Side-chain preferences of a minibinder against a CULT domain

A histidine in a loop of the target, a CULT domain-containing protein from Cystobacterineae, marked the place where the polar and nonpolar parts of the binding site met. The starting design, a helical minibinder of 65 residues, engaged it through both a backbone hydrogen bond and a methionine side chain. All structures and binding outcomes were predictions drawn from modelled complexes, and none was measured.

Target sequence: MNPSPWPRQPPGARWFKKDSPAAPAEATPARQAEDTTETREPETPLCCARCGHVITRERDRTTVNGRSTHTRVNPSGFVFHFGCFARAEGCLVAGPPTAEASWFPGFVWQYAMCAECKTHLGWAFHGESSFLGLVLDRLTAPN

Starting binder sequence: MTEEDLEIARAYFEREGMGPNLTDEEVQEIADLIRPAWIKNISKDPNLTPEERAVLAILERLAAQ

The two are predicted to dock like this:
């Protein structure tokens, strides 16, 4: 039995982003330890960027290892920027759970899709606790 | 699915992080899971990547059989 290995980022081939290209307003993430300034209303929905299905809500954000967002890069240079959520009722979680290549030691994972359109959104992690890592540019918020 | 179909779909699913080393049976299972929704929803997106377009074409052909 071969455990499923780690998530791999498909390079750029799935960017159905509605966001404008990044403005030249400098990448300022270097000083962005915004641990306290996420001010959206708790009920604000976070929706699949492709189809608009409600995936989760701001109140469901959680921290893992002290951060609500993580960036993980494999040796091949693929990058995932994802947010952590305690729940995402709009996801379909599928596939066999596997510990192979999990970014979070002690957690097995399954892939997670939009339940409506089946766009891949990220992964569900199960271990001492459970959470989902959802790729942020595949989610959108109204207004 | 033909062998060519499986190869195309496997490459896409593995790139997405749905598991490397997917067996033919696992590729088929993912394709079956996504097929109705992709045909209904993804098919309407005019900006599909070439890889998504290739997978969608496979799913549409299978649905027409």
């Amino acid at each position: 039995m071969n455990p499923s290995p780690w998530p791999r980022q498909p390079p750029g081939a799935r960017w159905f982003k509605k966001d404008s290209p990044a403005a030249p307003a400098e990448a300022t993430p270097a000083r962005q330890a915004e641990d306290t300034t996420e001010t959206r209303e708790p009920e604000t929905p976070l929706c699949c960027a492709r189809c608009g299905h409600v995936i989760t809500r701001e109140r469901d954000r959680t921290t893992v290892n002290g951060r609500s967002t993580h960036t993980r890069v494999n040796p091949s240079g693929f990058v995932f920027h994802f947010g952590c959520f305690a729940r995402a009722e709009g996801c379909l979680v599928a596939g066999p759970p596997t510990a192979e290549a999990s970014w979070f030691p002690g957690f097995v994972w399954q892939y997670a899709m939009c339940a409506e359109c089946k766009t891949h959104l990220g992964w569900a992690f199960h271990g001492e606790s459970s959470f989902l890592g959802l790729v942020l540019d595949r989610l959108t918020a109204p207004n | 699915m033909t062998e060519e179909d499986l190869e195309i779909a496997r490459a896409y699913f593995e790139r997405e992080g749905m598991g490397p080393n997917l067996t033919d049976e696992e590729v088929q299972e993912i394709a079956d899971l996504i097929r109705p929704a992709w045909i209904k929803n993804i098919s309407k997106d005019p900006n599909l990547t070439p890889e998504e377009r290739a997978v969608l074409a496979i799913l549409e052909r299978l649905a027409a059989q």

At the outset, Glu16 in the binder's first helix paired with target Arg138, and Met18 in the following loop lay against target Tyr111, Met113 and His120. The second helix ran from target Tyr111 to the loop bearing Cys117 and Lys118, while binder Asp45 and Glu52 formed salt bridges with target Arg50. Each mutant was made from, and compared with, the best design up to that point, termed the baseline.

1. For the glutamate 26 to glutamine mutant, binding was expected to be stronger than the baseline's. Binder Glu26, in the second helix, had no lasting contact with the target, whereas Gln26 rested against target Trp15 in a shifted pose. A neutral amide probably sat more comfortably beside the indole ring than a carboxylate, which is costly to strip of water. The swap was carried forward.

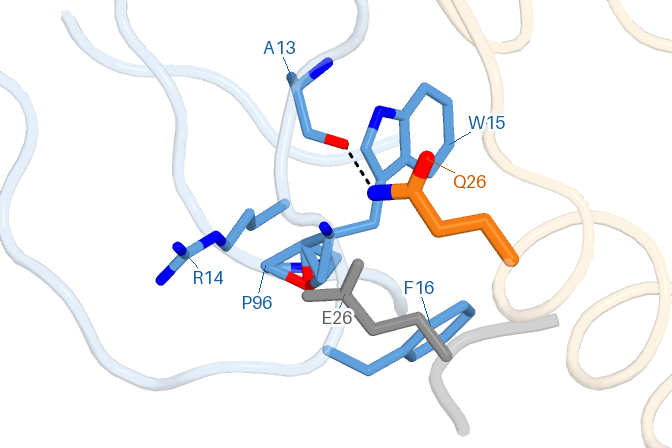
Glutamate 26 to glutamine, with the old side chain in gray, the new one in orange and target residues, including Arg14, Trp15 and Phe16, in blue. The close-ups each come from a single predicted structure, whose polar contacts are dashed; a bond that most other predictions lack is treated as absent in the text.

2. Glutamate 14 to tyrosine, glutamine 26 to isoleucine and tryptophan 38 to aspartate were made together, and the predicted outcome was a steep decline. Binder Glu14 had grazed target Asn74 and Phe78, Gln26 had met target Trp15, and Trp38 had brushed target Cys117 and Lys118. The mutant could not be placed reliably on the target. Losing the amide or the large ring in the second helix may have mattered, but no swap was isolated.

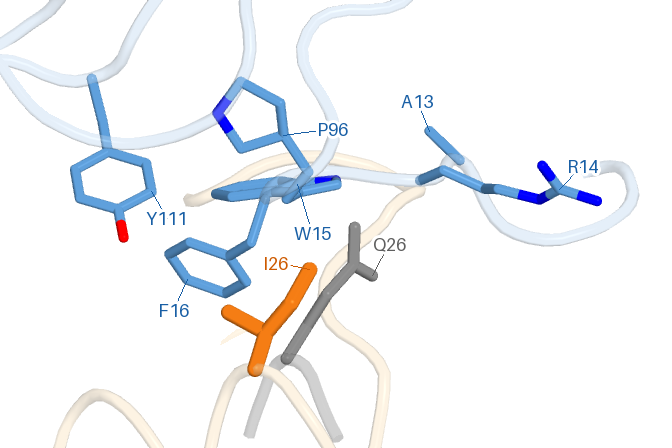
Glutamine 26 to isoleucine, overlaid on the baseline pose near target Trp15, Phe16 and Tyr111.

3. Glutamate 16 to leucine, with isoleucine 42 to methionine, appeared to impair predicted binding severely. Binder Glu16 had made backbone hydrogen bonds to target His120 and Arg138 as well as its salt bridge, and Ile42, in the second helix, had leaned on target Arg50 and Cys117. No dependable complex emerged. Leucine's inability to pair with arginine offered a plausible cause, although the methionine could have contributed.

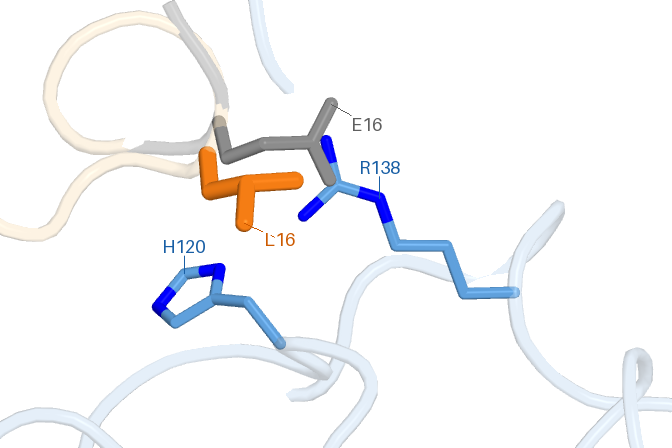
Glutamate 16 to leucine, overlaid on the baseline pose near target His120 and Arg138.

4. When glycine 19 to lysine was introduced, the computed verdict was severe impairment. Binder Gly19, in the loop after the first helix, had only skimmed target Trp109, yet its replacement left the binding mode unresolved. So faint a contact explained little. The loop may have needed glycine's backbone freedom, or lacked room for a long, charged side chain.

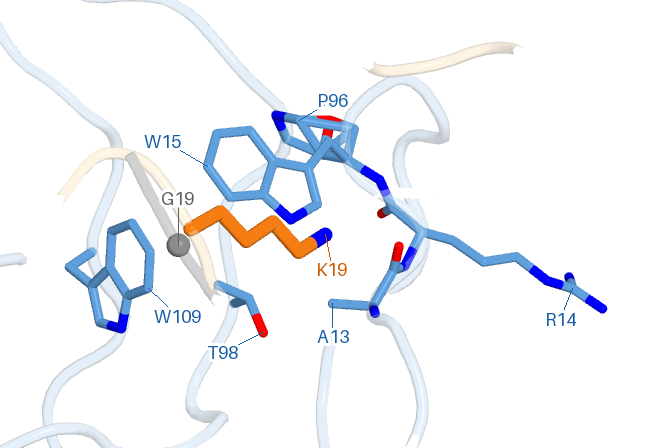
Glycine 19 to lysine, overlaid on the baseline pose near target Trp15, Pro96 and Trp109.

5. The combination of glutamate 16 to phenylalanine, methionine 18 to tyrosine and alanine 37 to valine seemed to hurt modelled binding badly. It removed the acid paired with target Arg138, put a rigid ring where the binder met target Tyr111, Met113 and His120, and added a branched side chain against target Cys117 and Lys118. Any of these could have explained the lack of a credible pose.

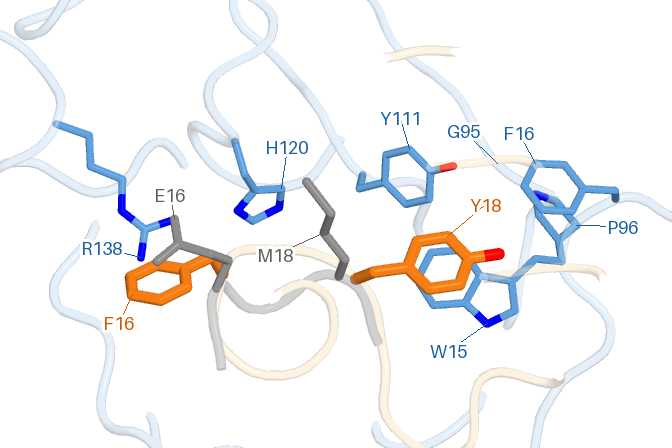
Methionine 18 to tyrosine and glutamate 16 to phenylalanine, overlaid on the baseline pose near target Tyr111, His120 and Arg138.

6. With glutamate 16 to aspartate and asparagine 41 to tyrosine, binding was expected to be stronger than the baseline's. Binder Asp16 kept the salt bridge to target Arg138 and added packing and a further hydrogen bond with target His120. In the second helix, Asn41 had touched only target Cys117, whereas Tyr41 also reached Cys51 and hydrogen-bonded to Glu116. The pose shifted, and binder Trp38 settled against target Lys118, bonding to its backbone. Either swap could have produced the gain, and both were retained.

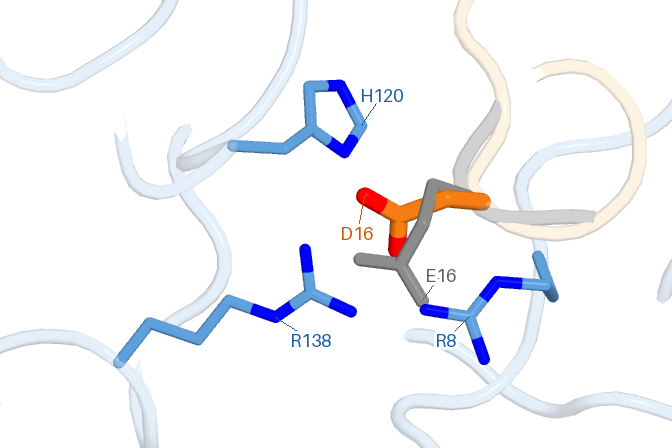
Glutamate 16 to aspartate near target His120 and Arg138, with the old binder overlaid on the new pose.

7. Methionine 18 to asparagine and proline 20 to histidine were made in the binder, and the predicted result was a sharp decline. In the loop, Met18 had covered target Tyr111, Met113 and His120, and Pro20 had rested on target Glu100. The mutant found no convincing position. A short, polar asparagine probably suited that largely nonpolar patch poorly, and losing proline may also have loosened the loop.

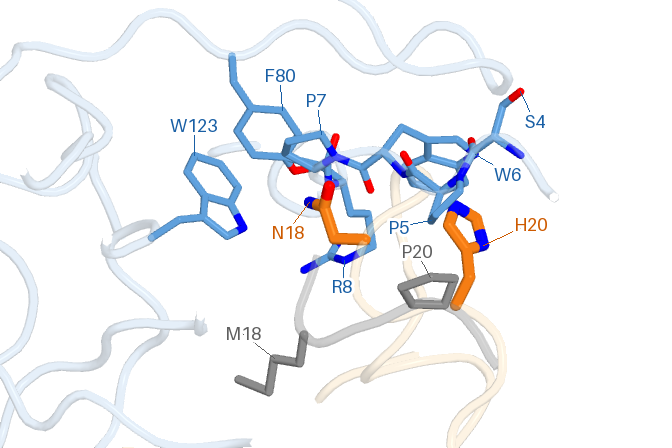
Methionine 18 to asparagine and proline 20 to histidine, overlaid on the baseline pose with target Trp6, Phe80 and Trp123.

8. Leucine 33 to lysine, with asparagine 47 to serine, appeared to weaken computed binding greatly. Binder Leu33, in the second helix, had nestled against target Leu92 and Met113, while the loop residue Asn47 had scarcely reached target Arg14. No trustworthy pose remained. Placing a charge against hydrophobic side chains seemed the likelier cause, though the swaps were not tested apart.

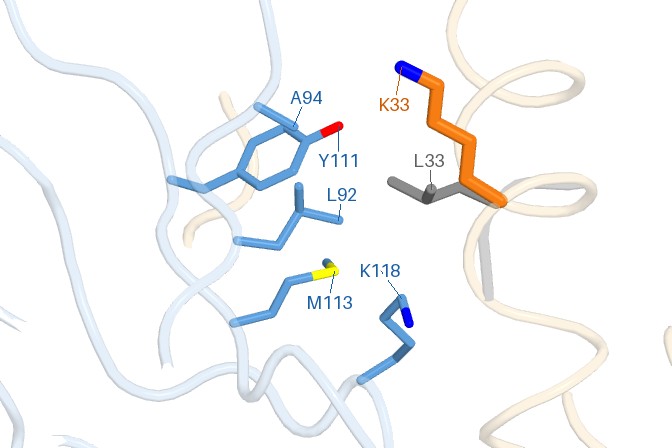
Leucine 33 to lysine, overlaid on the baseline pose near target Leu92, Met113 and Lys118.

9. When aspartate 16 to glutamine and tryptophan 38 to phenylalanine were introduced, the predicted verdict was a large impairment. Glutamine lacked the charge that had paired binder Asp16 with target Arg138, and phenylalanine lacked the ring NH with which tryptophan could bond to the backbone of target Lys118. Either loss might have left the complex as poorly defined as it proved to be.

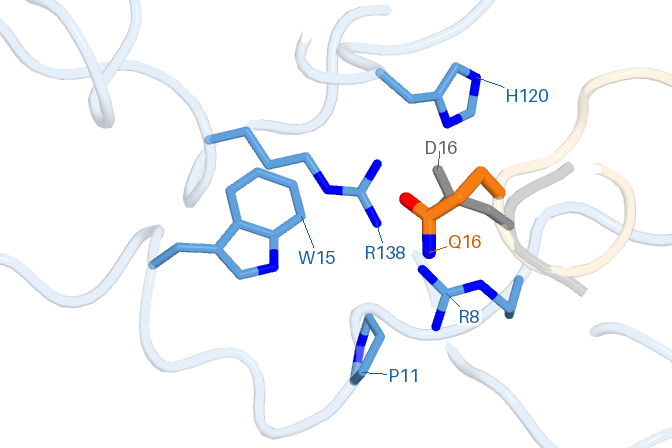
Aspartate 16 to glutamine, overlaid on the baseline pose near target His120 and Arg138.

10. The pairing of alanine 37 to leucine with isoleucine 42 to valine seemed to do great harm to predicted binding. Binder Ala37 had sat against target Cys117 and Lys118, and Ile42 against target Arg50. The mutant had no reliable placement, perhaps because leucine crowded the target loop or because the shorter valine withdrew from the arginine.

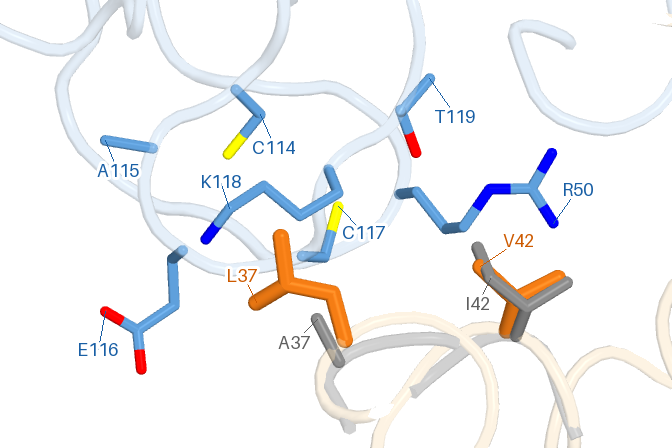
Alanine 37 to leucine and isoleucine 42 to valine, overlaid on the baseline pose near target Arg50, Cys117 and Lys118.

11. For alanine 37 to leucine alone, binding was expected to be far weaker than the baseline's. The pose was again unresolved, so the leucine sufficed without the valine at binder position 42. The second helix probably passed so close to target Cys117 and Lys118 that little more than a methyl group could fit.

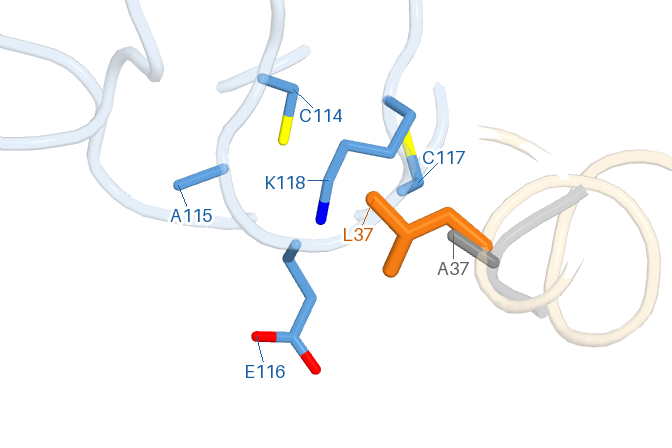
Alanine 37 to leucine, overlaid on the baseline pose near target Glu116, Cys117 and Lys118.

12. Glycine 17 to tryptophan and isoleucine 42 to tryptophan were made together, and the computed outcome was a steep decline. The binder's loop residue Gly17 had made a backbone hydrogen bond to target Trp123. In a shifted pose, Trp17 bonded instead to target Asn74 and lay across Tyr111, Met113 and His120. Binder Met18 lost target Tyr111 and Met113, and binder Asp16 lost a hydrogen bond to target His120. Binder Trp42 kept target Arg50, reached Thr119 and bonded to the Cys117 backbone, so displacement of the methionine by Trp17 seemed the more probable cause.

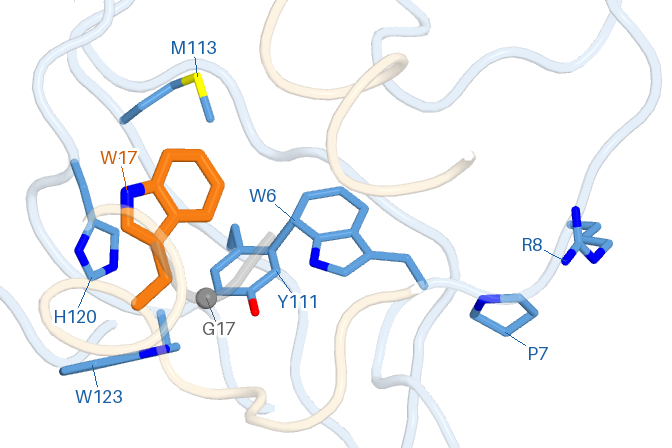
Glycine 17 to tryptophan, with target Tyr111, Met113, His120 and Trp123.

13. Methionine 18 to phenylalanine, tryptophan 38 to phenylalanine, tyrosine 41 to histidine and isoleucine 42 to tyrosine together appeared to impair predicted binding. Binder Phe18 kept the methionine's partners, but Phe38 lost target Lys118, and His41 held only target Cys117. As the pose moved, binder Asp16 gave up a hydrogen bond to target His120, and binder Ile34 left target Met113. Gains, including a hydrogen bond from Tyr42 to target Thr119 and a salt bridge from binder Lys40 to target Glu116, apparently did not compensate.

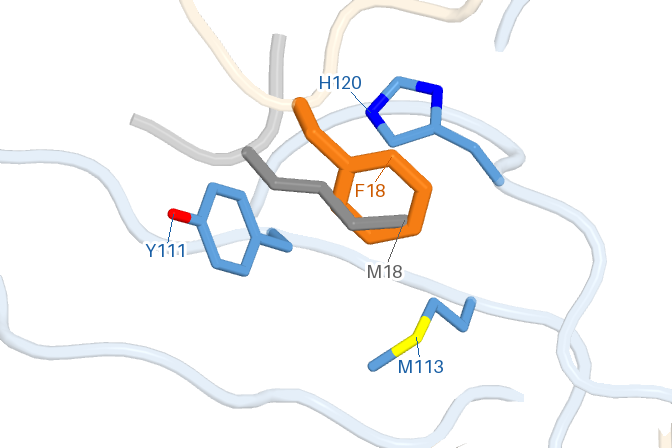
Methionine 18 to phenylalanine, with target Tyr111, Met113 and His120.

14. When alanine 37 to methionine was introduced, the modelled verdict was severe impairment. The alanine's contact with target Cys117 and Lys118 gave way to an uncertain pose. That a flexible, unbranched side chain also fared badly suggested that the limit at this position was one of size.

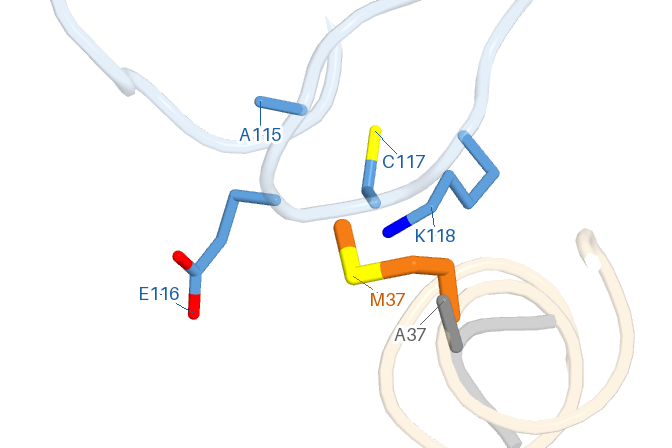
Alanine 37 to methionine, overlaid on the baseline pose near target Glu116, Cys117 and Lys118.

15. The combination of threonine 2 to serine, leucine 33 to phenylalanine and isoleucine 42 to tryptophan seemed to help predicted binding. In an altered pose, binder Phe33 kept target Leu92 and exchanged Met113 for target Phe16 and Lys118. Binder Trp42 lay against target Arg50, as isoleucine had, while binder position 2 made no steady contact in either form. The broad rings may have covered the lysine and arginine side chains better, although their shares could not be separated. All three swaps entered the baseline.

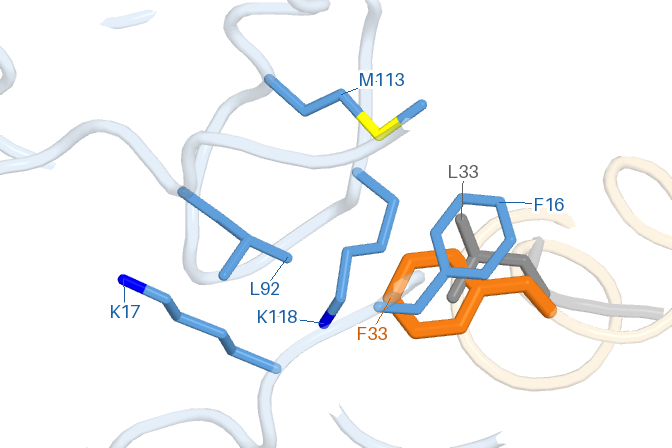
Leucine 33 to phenylalanine near target Phe16, Leu92 and Lys118, with the old binder overlaid on the new pose.

16. With isoleucine 34 to leucine and glutamate 52 to tyrosine, binding was expected to be much weaker than the baseline's. Binder Leu34 preserved the contact with target Lys118, but Tyr52, in the third helix, replaced a salt bridge to target Arg50 with only glancing contact to Arg50 and Arg138. The lost charge pair was the likelier cause, seemingly outweighing new contacts of binder Asp16 with target Tyr111 and binder Met18 with target Trp15.

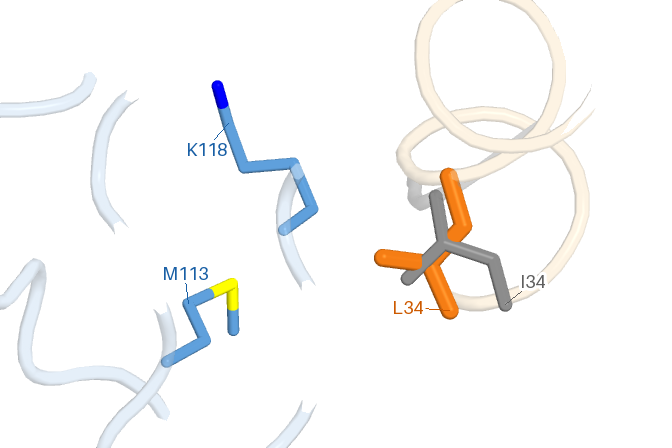
Isoleucine 34 to leucine, with target Met113 and Lys118.

17. Arginine 15 to histidine, aspartate 16 to glutamate, glutamate 29 to serine and tyrosine 41 to threonine were made together, and the predicted outcome was an improvement. In the first helix, binder Arg15 had met only target Phe78, whereas His15 also lay against target Trp6, Pro7 and Trp15 and hydrogen-bonded to Trp6. Binder Glu16 preserved the aspartate's bonds, and Ser29 lost a marginal contact with target Trp15 and Phe16. Binder Thr41 kept target Cys117 but traded Cys51 and Glu116 for Arg50, and binder Phe33 left target Phe16 as the pose shifted. The histidine's fit among aromatic rings was a plausible but unisolated source of the gain. All four swaps were kept.

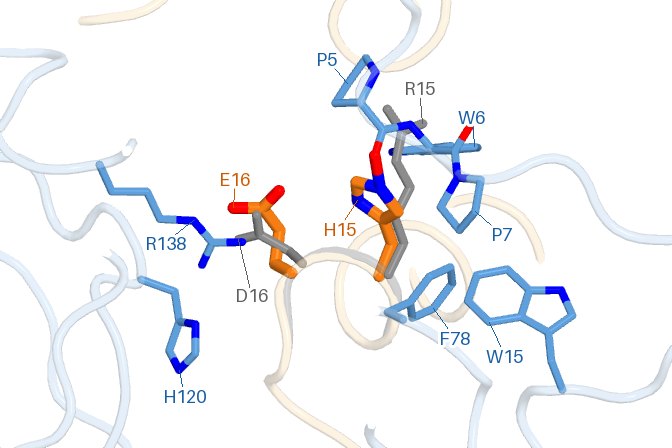
Arginine 15 to histidine and aspartate 16 to glutamate near target Trp6, Trp15, Phe78 and Arg138, with the old binder overlaid on the new pose.

Mutant 17 was the best design overall and was predicted to bind far better than the start, with a confidently modelled interface. It carried Ser2, His15, Gln26, Ser29, Phe33, Thr41 and Trp42, while position 16 had returned to glutamate.

Final binder sequence: MSEEDLEIARAYFEHEGMGPNLTDEQVQSIADFIRPAWIKTWSKDPNLTPEERAVLAILERLAAQ

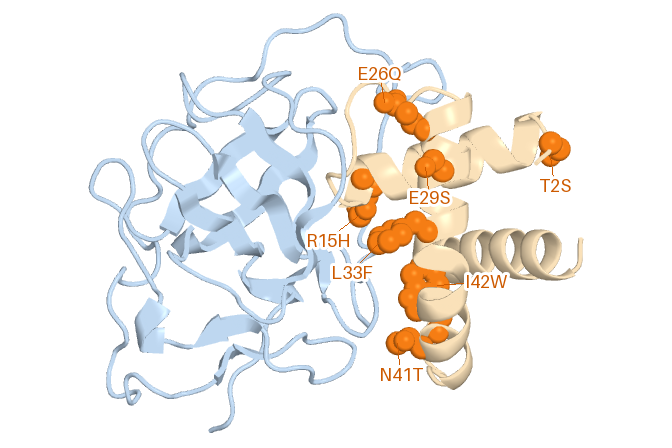
The whole final complex, with the target in pale blue, the binder in pale orange and the side chains that differ from the start as orange spheres.

Overall, the predictions favored a binder with acids facing the target's arginines: glutamate or aspartate at position 16 for Arg138, and Glu52, alongside the unvaried Asp45, for Arg50. Between these, they favored nonpolar and aromatic side chains, with binder Met18 on target Tyr111 and His120, Phe33 on target Leu92, Met113 and Lys118, Trp38 bonded to the backbone of target Lys118, and Trp42 on target Arg50. Neutral glutamine was preferred to glutamate at binder position 26, and His15 appeared to suit the aromatic cluster around target Trp6. Binder position 41 accepted either tyrosine or threonine. Many of these preferences were inferred from combined swaps.

The clearest things to avoid, each shown by single swaps, were bulk at binder Ala37 and lysine in place of Gly19. With less certainty, the predictions also disfavored a large ring at binder position 17, a short polar residue at 18, a positive charge at 33, and the loss of Trp38 or of the acid at 16 or 52.